# Designing a nanobody against a phage protein

The target was a phage protein, or possibly one domain of it. Its binding site combined several helical segments with short strands and neighbouring loops.

Target sequence: MTQAERIREYYREHPAASYDEVAEVVGTTNSNVRANLAKDIKAGRCVRLEDKSYDYSPYYNHTQALTELVDWKNDNRREWVDMLTRAAEKETDSNVMRLLIKEANKLMKEVTK

Starting nanobody (VHH): EVQLVESGGGVVQPGGSLRLSCAASGFTFPPDSTYWYRQAAGIERELIARILYDGFTNYVDSVKGRFTISRDNSENTMYLQMNSLRAEDTGLYYCAALGFNLRRLRYIEYWGQGTLVTVSS

Modelled complex:
Amino acid sequence: MTQAERIREYYREHPAASYDEVAEVVGTTNSNVRANLAKDIKAGRCVRLEDKSYDYSPYYNHTQALTELVDWKNDNRREWVDMLTRAAEKETDSNVMRLLIKEANKLMKEVTK
Amino acid sequence: EVQLVESGGGVVQPGGSLRLSCAASGFTFPPDSTYWYRQAAGIERELIARILYDGFTNYVDSVKGRFTISRDNSENTMYLQMNSLRAEDTGLYYCAALGFNLRRLRYIEYWGQGTLVTVSS
């Protein structure tokens, strides 16, 4: 089991654990615990609650739920690209057409796997 | 919109029992986890019990063995069974839930208004 996974499992049972407590139990440093939490929060795997505890439910509520969310986002972005493309096809002002295509290109760059 | 409504609070003697309920409505997706917090006069509210989406629970030491959190997904209701109540259990009990909000595209912690539990002889 990776060190990151051990940190996540400890917070599952002890959501309000101090960074020093987690570092001692996992066998790492306070700063490494904080760095792992920051990465996991940025990635949407973990949420810091109002009482300053940590909830890893997003991580444990599974890859399938995250995959469905990513697919939903991408489907909406594809639909928005189609809308902008149809608007650009009807547009006669070359400056407005250019702006519509520019926005469609931004959305296409956001569609990833 | 999302609402959490607690009920079941009241006055009880030491050693008695109460069952708190938290009725949830308005969520687009079922919440990932749900919680009971309590707040005694003059102190910060504290997390006392949690149940995750898969049924995993944890409790603070002061309530372990006396309190049980449970969930009825068919009724969108969470419960806190409180046994062997003590004077120090007196306080305002809040239900909370962590749910993904599709319009804001983030997890949001939702709160109820609280229900009062008084343990007095």

Every structure here, and every gain or loss in binding, is a computational estimate rather than a measurement. Numbering runs sequentially along each chain instead of following an antibody scheme, and residues are the binder's unless labelled as the target's. Each variant was built on the parent sequence, meaning the best design up to that point.

## Variant 1

Relative to the parent sequence, Tyr35→Phe, Arg50→Tyr and Tyr53→Gln made the nanobody a far poorer predicted binder. Tyr35 had hydrogen-bonded to target Asp55, Arg50 had formed a salt bridge with it, and Tyr53 had rested on target Tyr60 and Asn61. No reliable pose emerged, possibly because that aspartate lost two partners at once.

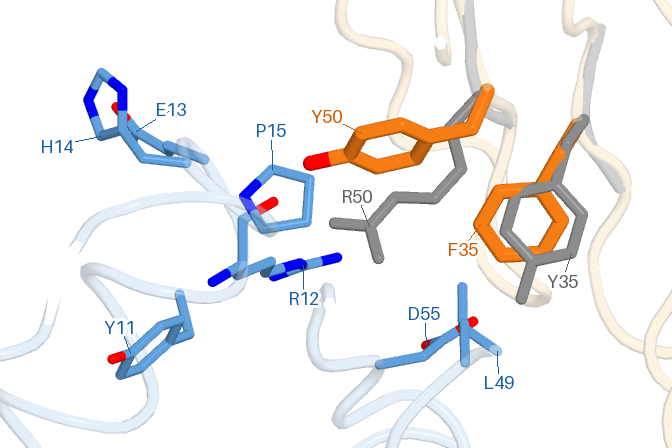
Arg50→Tyr and Tyr35→Phe on the parent's pose near target Arg12, Leu49 and Asp55, with old side chains gray, new ones orange and target residues blue. The close-ups each come from a single predicted structure, whose polar contacts are dashed; the description keeps to bonds found in a majority of the models.

## Variant 2

Asp54→Ser destabilized the modelled complex. In CDR2, Asp54 had formed a salt bridge with target Arg12, which a neutral serine cannot make. The variant could not be placed with confidence.

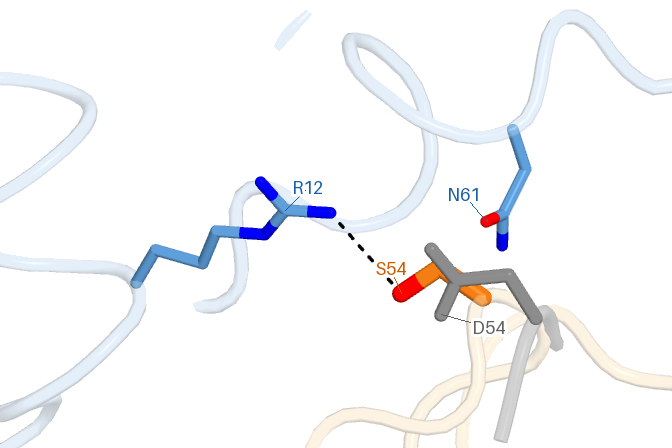
Asp54→Ser beside target Arg12 and Asn61.

## Variant 3

Introduced into the parent sequence, Asp54→Asn loosened predicted binding, and the pose was again uncertain. Asparagine keeps aspartate's approximate size without its charge, so both mutations suggested that target Arg12 favored a negative partner here.

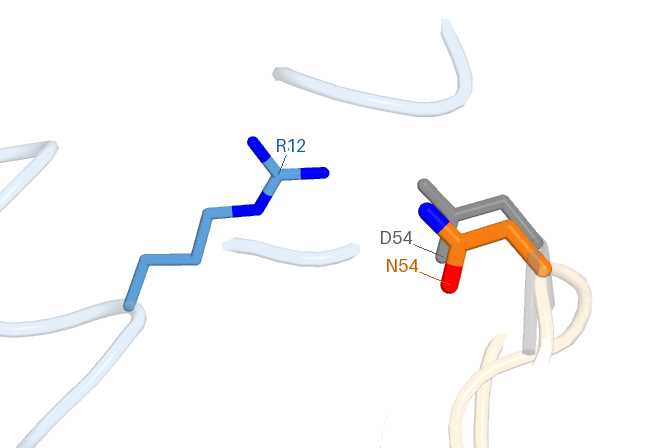
Asp54→Asn beside target Arg12.

## Variant 4

With Ser33→Gly, Tyr35→Glu, Leu52→Glu and Tyr107→Asp, the binder's predicted hold was far weaker. Ser33 and Tyr35 had hydrogen-bonded to target Asp55, Leu52 had touched target Arg12, and Tyr107 had covered target Val47 and Pro58. No dependable pose was found. New acids near an aspartate and a hydrophobic patch may both have been costly.

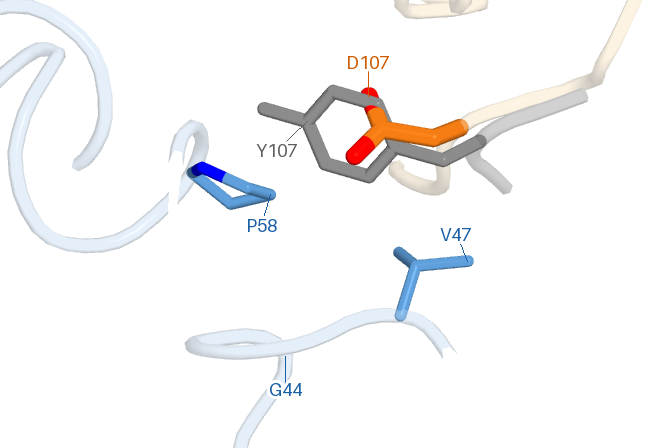
Tyr107→Asp on the parent's pose, near target Val47 and Pro58.

## Variant 5

Compared with the parent sequence, Glu109→Tyr gave a much poorer predicted binder. Glu109 in CDR3 had leaned on target Leu49 and hydrogen-bonded to the backbone of target Glu50. A bulky ring may have fitted badly there, though no trustworthy pose was available to show it.

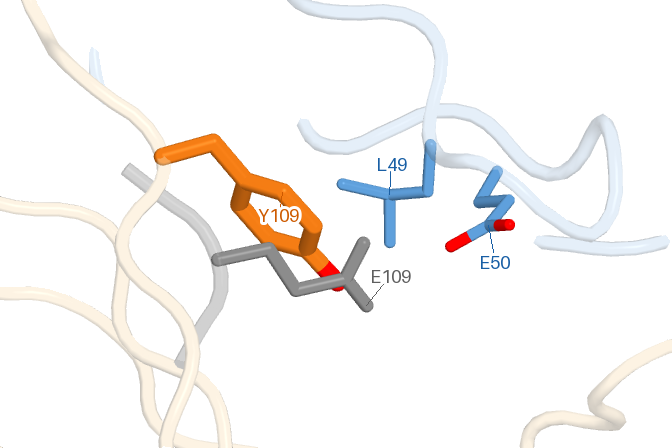
Glu109→Tyr beside target Leu49 and Glu50.

## Variant 6

Arg50→Glu, Asn58→Arg, Leu98→Tyr and Glu109→Val greatly destabilized the computed complex, leaving its geometry uncertain. Reversing the charge at position 50 probably turned attraction to target Asp55 into repulsion. Leu98 had also fitted against target Val47 and Pro58, and Glu109 against target Leu49, whereas Asn58 had only grazed the surface.

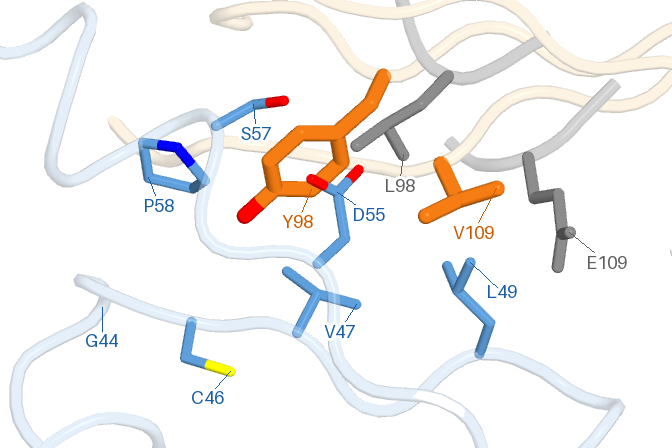
Leu98→Tyr and Glu109→Val near target Val47, Leu49, Asp55 and Pro58.

## Variant 7

Engineered into the parent sequence, Asp32→Pro, Leu105→Gly and Glu109→Gln tightened predicted binding, and all three were carried forward. In CDR1, position 32 exchanged a hydrogen bond to target Asn61 for packing against target Ser57. Gly105 largely gave up contact with target Trp72, which Phe100 now reached. Gln109 kept glutamate's contacts without its charge beside target Glu50, a plausible benefit that was not tested alone.

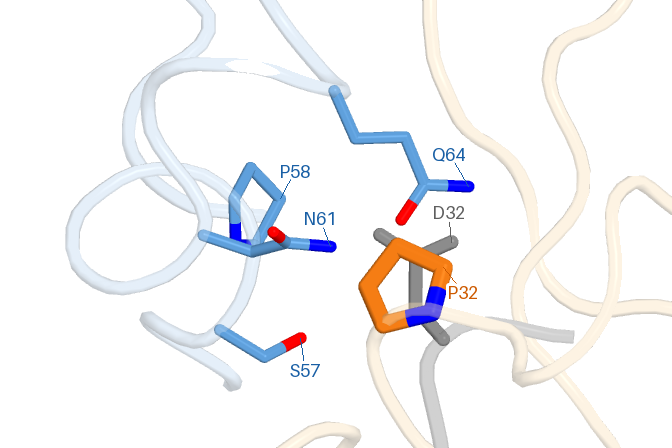
Asp32→Pro near target Ser57, Pro58 and Asn61.

## Variant 8

In the variant with Asp54→Tyr, Leu102→His and Tyr107→Ser, the modelled hold was much weaker and the pose unresolved. Tyr54 could not keep the salt bridge to target Arg12, and serine was probably too small to replace Tyr107 against target Pro58, Ala65 and Glu68. Leu102 had bonded to target Trp72 through its backbone, so its side chain's role was unclear.

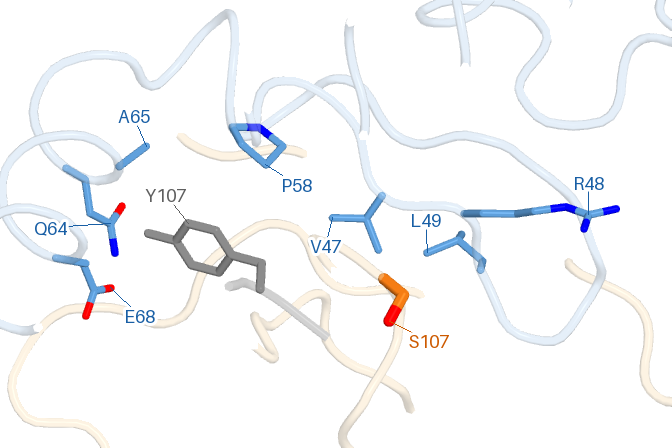
Tyr107→Ser on the parent's pose, near target Pro58, Ala65 and Glu68.

## Variant 9

Relative to the parent sequence, Tyr53→Phe made a better predicted binder and was retained. This CDR2 ring still lay against target Tyr60 and Asn61, but lost its hydrogen bond to the former's backbone. That bond may not have repaid the cost of removing the hydroxyl from water.

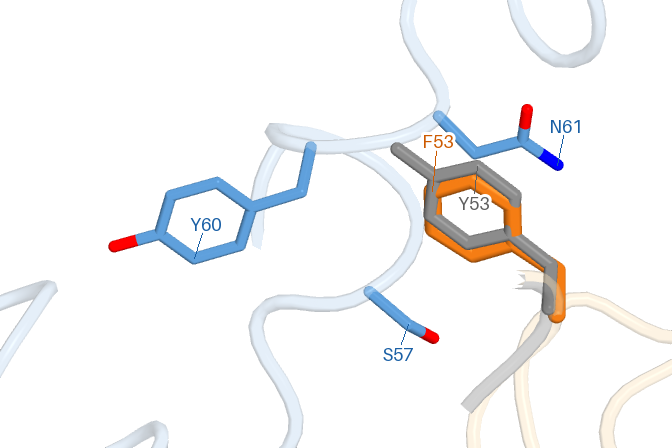
Tyr53→Phe beside target Ser57, Tyr60 and Asn61.

## Variant 10

Pro32→Ser, Phe53→Tyr, Phe56→Ile and Tyr107→Phe strongly destabilized the predicted complex. Ile56 only brushed target Arg12 and Glu13, where phenylalanine had packed, and Tyr53 reversed the preceding gain. Ser32 traded contact with target Ser57 for a hydrogen bond to target Asn61, while Phe107 kept tyrosine's packing. The two CDR2 mutations probably contributed to the loss.

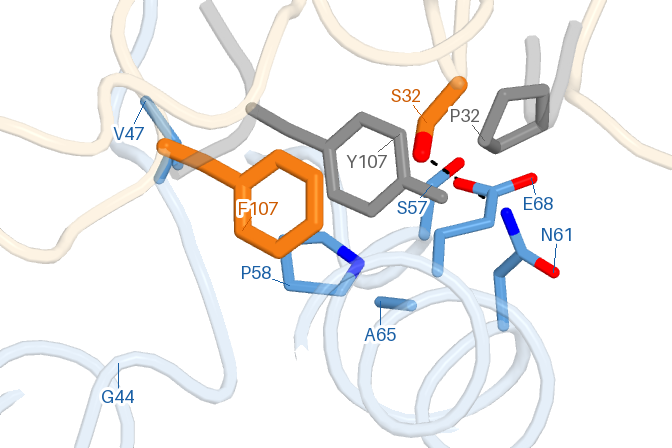
Tyr107→Phe and Pro32→Ser near target Ser57, Pro58, Asn61 and Ala65.

## Variant 11

Added to the parent sequence, Pro32→Ser, Phe56→Ile and Gln109→Glu loosened computed binding. Ser32 and Ile56 made only glancing contacts where proline and phenylalanine had packed. Glu109 lost contact with target Leu49 and returned a negative charge to the vicinity of target Glu50. Any of these could have mattered.

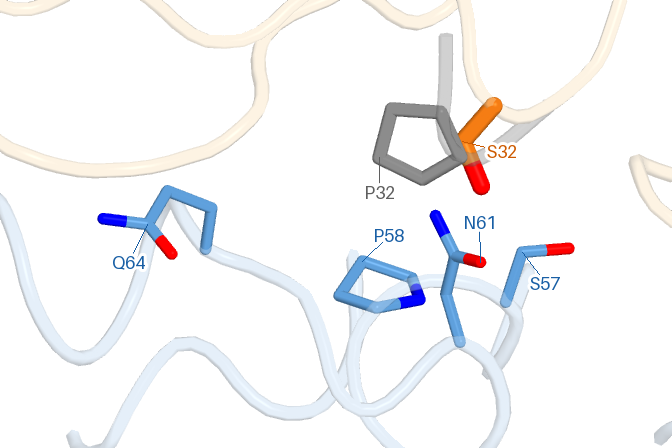
Pro32→Ser near target Ser57, Pro58 and Asn61.

## Variant 12

With Ser33→His, Asp54→Ser and Leu102→Gly, the expected hold was far weaker, and no convincing pose appeared. Asp54→Ser had already been unfavorable alone. Histidine may also have crowded the spot where Ser33 hydrogen-bonded to target Asp55 and Ser57, and glycine may have loosened CDR3 near target Trp72.

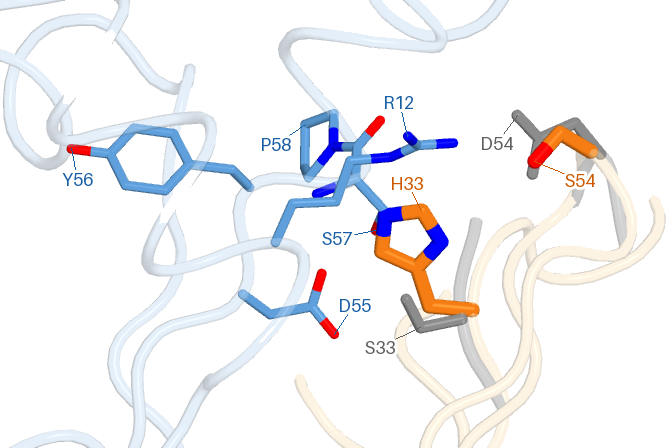
Ser33→His and Asp54→Ser on the parent's pose, near target Arg12, Asp55 and Ser57.

## Variant 13

Compared with the parent sequence, Phe29→Leu, Leu52→Glu, Asn58→Tyr and Arg104→Gly gave a better predicted binder, and all four were kept. Leu29 reached target Leu66 and Leu69, whereas phenylalanine had lacked a steady contact. Glu52 added a salt bridge to target Arg12 and a hydrogen bond to target Asn61, despite lying near target Asp55. Tyr58 replaced hydrogen bonds to the target's backbone with packing against target Glu13 and Pro15, and Gly104 made no lasting contact.

The pose shifted, and Arg50 lost its salt bridge to target Asp55. The gain could not be assigned to any one mutation.

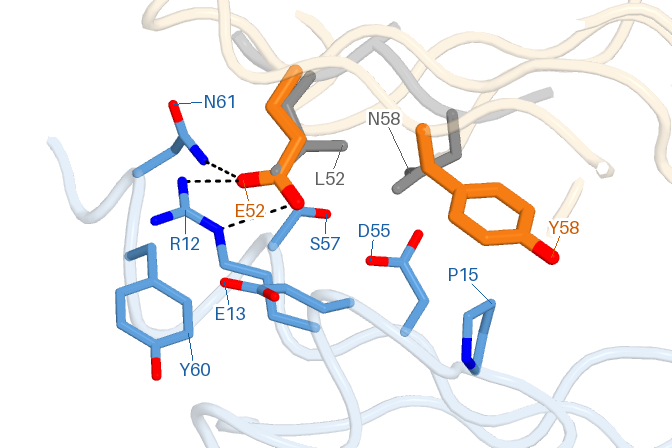
Leu52→Glu and Asn58→Tyr near target Arg12, Glu13, Pro15 and Asn61.

## Variant 14

Tyr35→Lys, Phe56→Gln, Leu98→Lys and Leu102→Val severely destabilized the modelled complex, which had no well-defined pose. Tyr35 had covered target Leu49 and Asp55, and Leu98 target Val47 and Pro58, largely hydrophobic surfaces that probably suited lysine poorly. The Phe56 ring was lost too, while Leu102 had been peripheral.

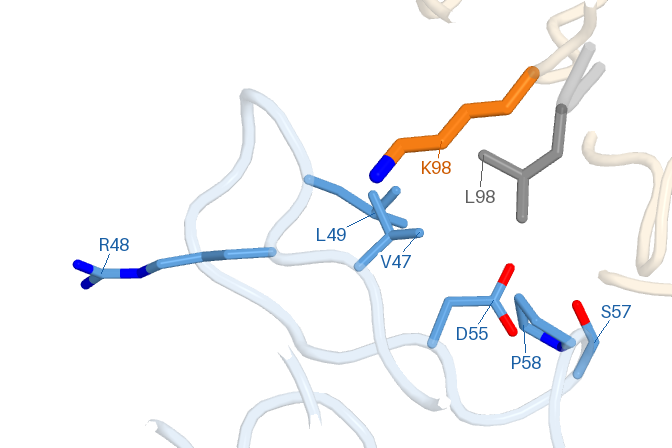
Leu98→Lys on the parent's pose, near target Val47, Asp55 and Pro58.

## Variant 15

Built into the parent sequence, Tyr35→Asn, Arg50→Asn and Phe56→Glu greatly loosened predicted binding and left the pose in doubt. The asparagines were probably too short to preserve the hydrogen bonds to target Asp55 and the backbone of target Arg12. Glu56 may also have repelled target Glu13.

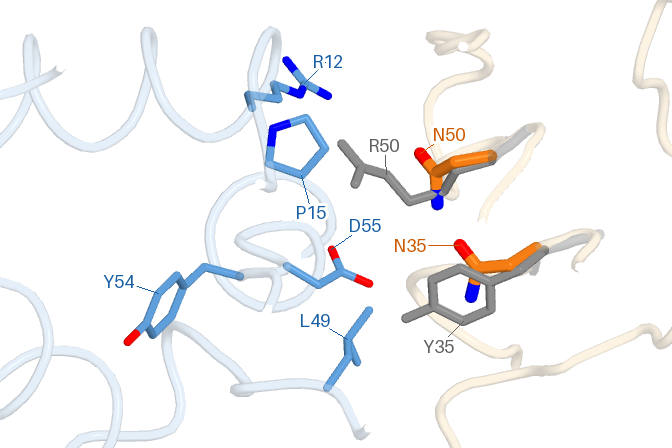
Arg50→Asn and Tyr35→Asn on the parent's pose, near target Arg12, Leu49 and Asp55.

## Variant 16

In the variant with Pro32→Asp, Phe53→Tyr and Tyr58→Asn, the computed hold was weaker. All three restored starting residues. Position 32 lost contact with target Pro58, the ring at 53 moved from target Asn61 to target Gln64, and Asn58 offered a hydrogen bond to the backbone of target Glu13 in place of packing. These polar replacements apparently compensated poorly.

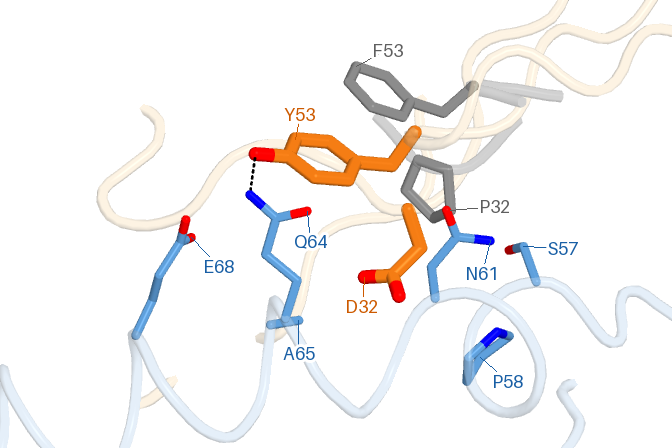
Pro32→Asp and Phe53→Tyr near target Ser57, Pro58, Asn61 and Gln64.

## Variant 17

Relative to the parent sequence, Glu52→Phe, Leu102→Val and Tyr107→Trp made a poorer predicted binder. The pose shifted, and although Phe52 lay against target Arg12, that arginine lost its salt bridges to both positions 52 and 54. This seemingly outweighed the restored Arg50 salt bridge and new packing by Val102 on target Leu100 and by Trp107 on target Val47.

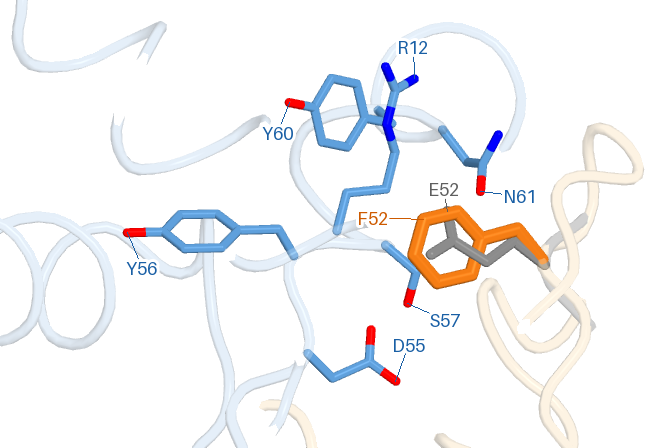
Glu52→Phe near target Arg12, Ser57 and Asn61, with the parent laid onto the new pose.

## Variant 18

Gln109→Phe destabilized the predicted complex. The ring still touched target Leu49, but Tyr37 lost its hydrogen bond to target Asp51, and Pro32 and Tyr35 lost some packing. As with tyrosine here, extra bulk may have disturbed the fit.

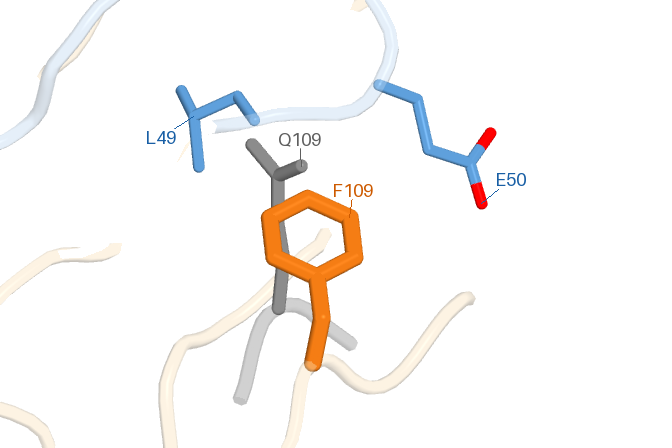
Gln109→Phe beside target Leu49 and Glu50.

## The resulting design

Variant 13 was the best overall, with a confidently modelled interface and far better predicted binding than the start. It carried Phe29→Leu, Asp32→Pro, Leu52→Glu, Tyr53→Phe, Asn58→Tyr, Arg104→Gly, Leu105→Gly and Glu109→Gln.

Final sequence: EVQLVESGGGVVQPGGSLRLSCAASGFTLPPPSTYWYRQAAGIERELIARIEFDGFTYYVDSVKGRFTISRDNSENTMYLQMNSLRAEDTGLYYCAALGFNLRGGRYIQYWGQGTLVTVSS

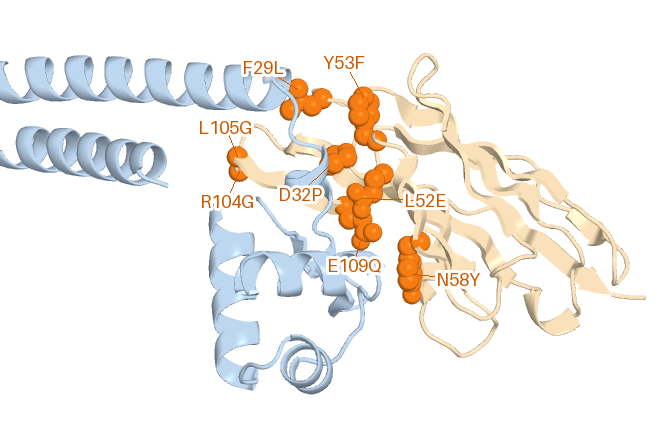
The whole final complex, with the target pale blue, the binder pale orange and side chains that differ from the start as orange spheres.

## What the target wants from a binder

The predictions favored acidic CDR2 residues facing target Arg12, flanked by aromatic rings. Single mutations supported aspartate at 54 and phenylalanine over tyrosine at 53. Support for Glu52, Phe56 and Tyr58 came only from combined mutations.

On similarly indirect evidence, the models favored a small hydrogen-bonding Ser33, an aromatic donor in Tyr35 and a long, basic Arg50 around target Asp55. They also favored hydrophobic packing by Pro32, Leu98 and Tyr107 around target Pro58, Leu29 against target Leu66 and Leu69, and neutral Gln109 against target Leu49.

The predictions argued against neutralizing Asp54 or placing an aromatic ring at 109. More tentatively, they disfavored removing the ring at 56 or introducing charges at 35, 98 and 107.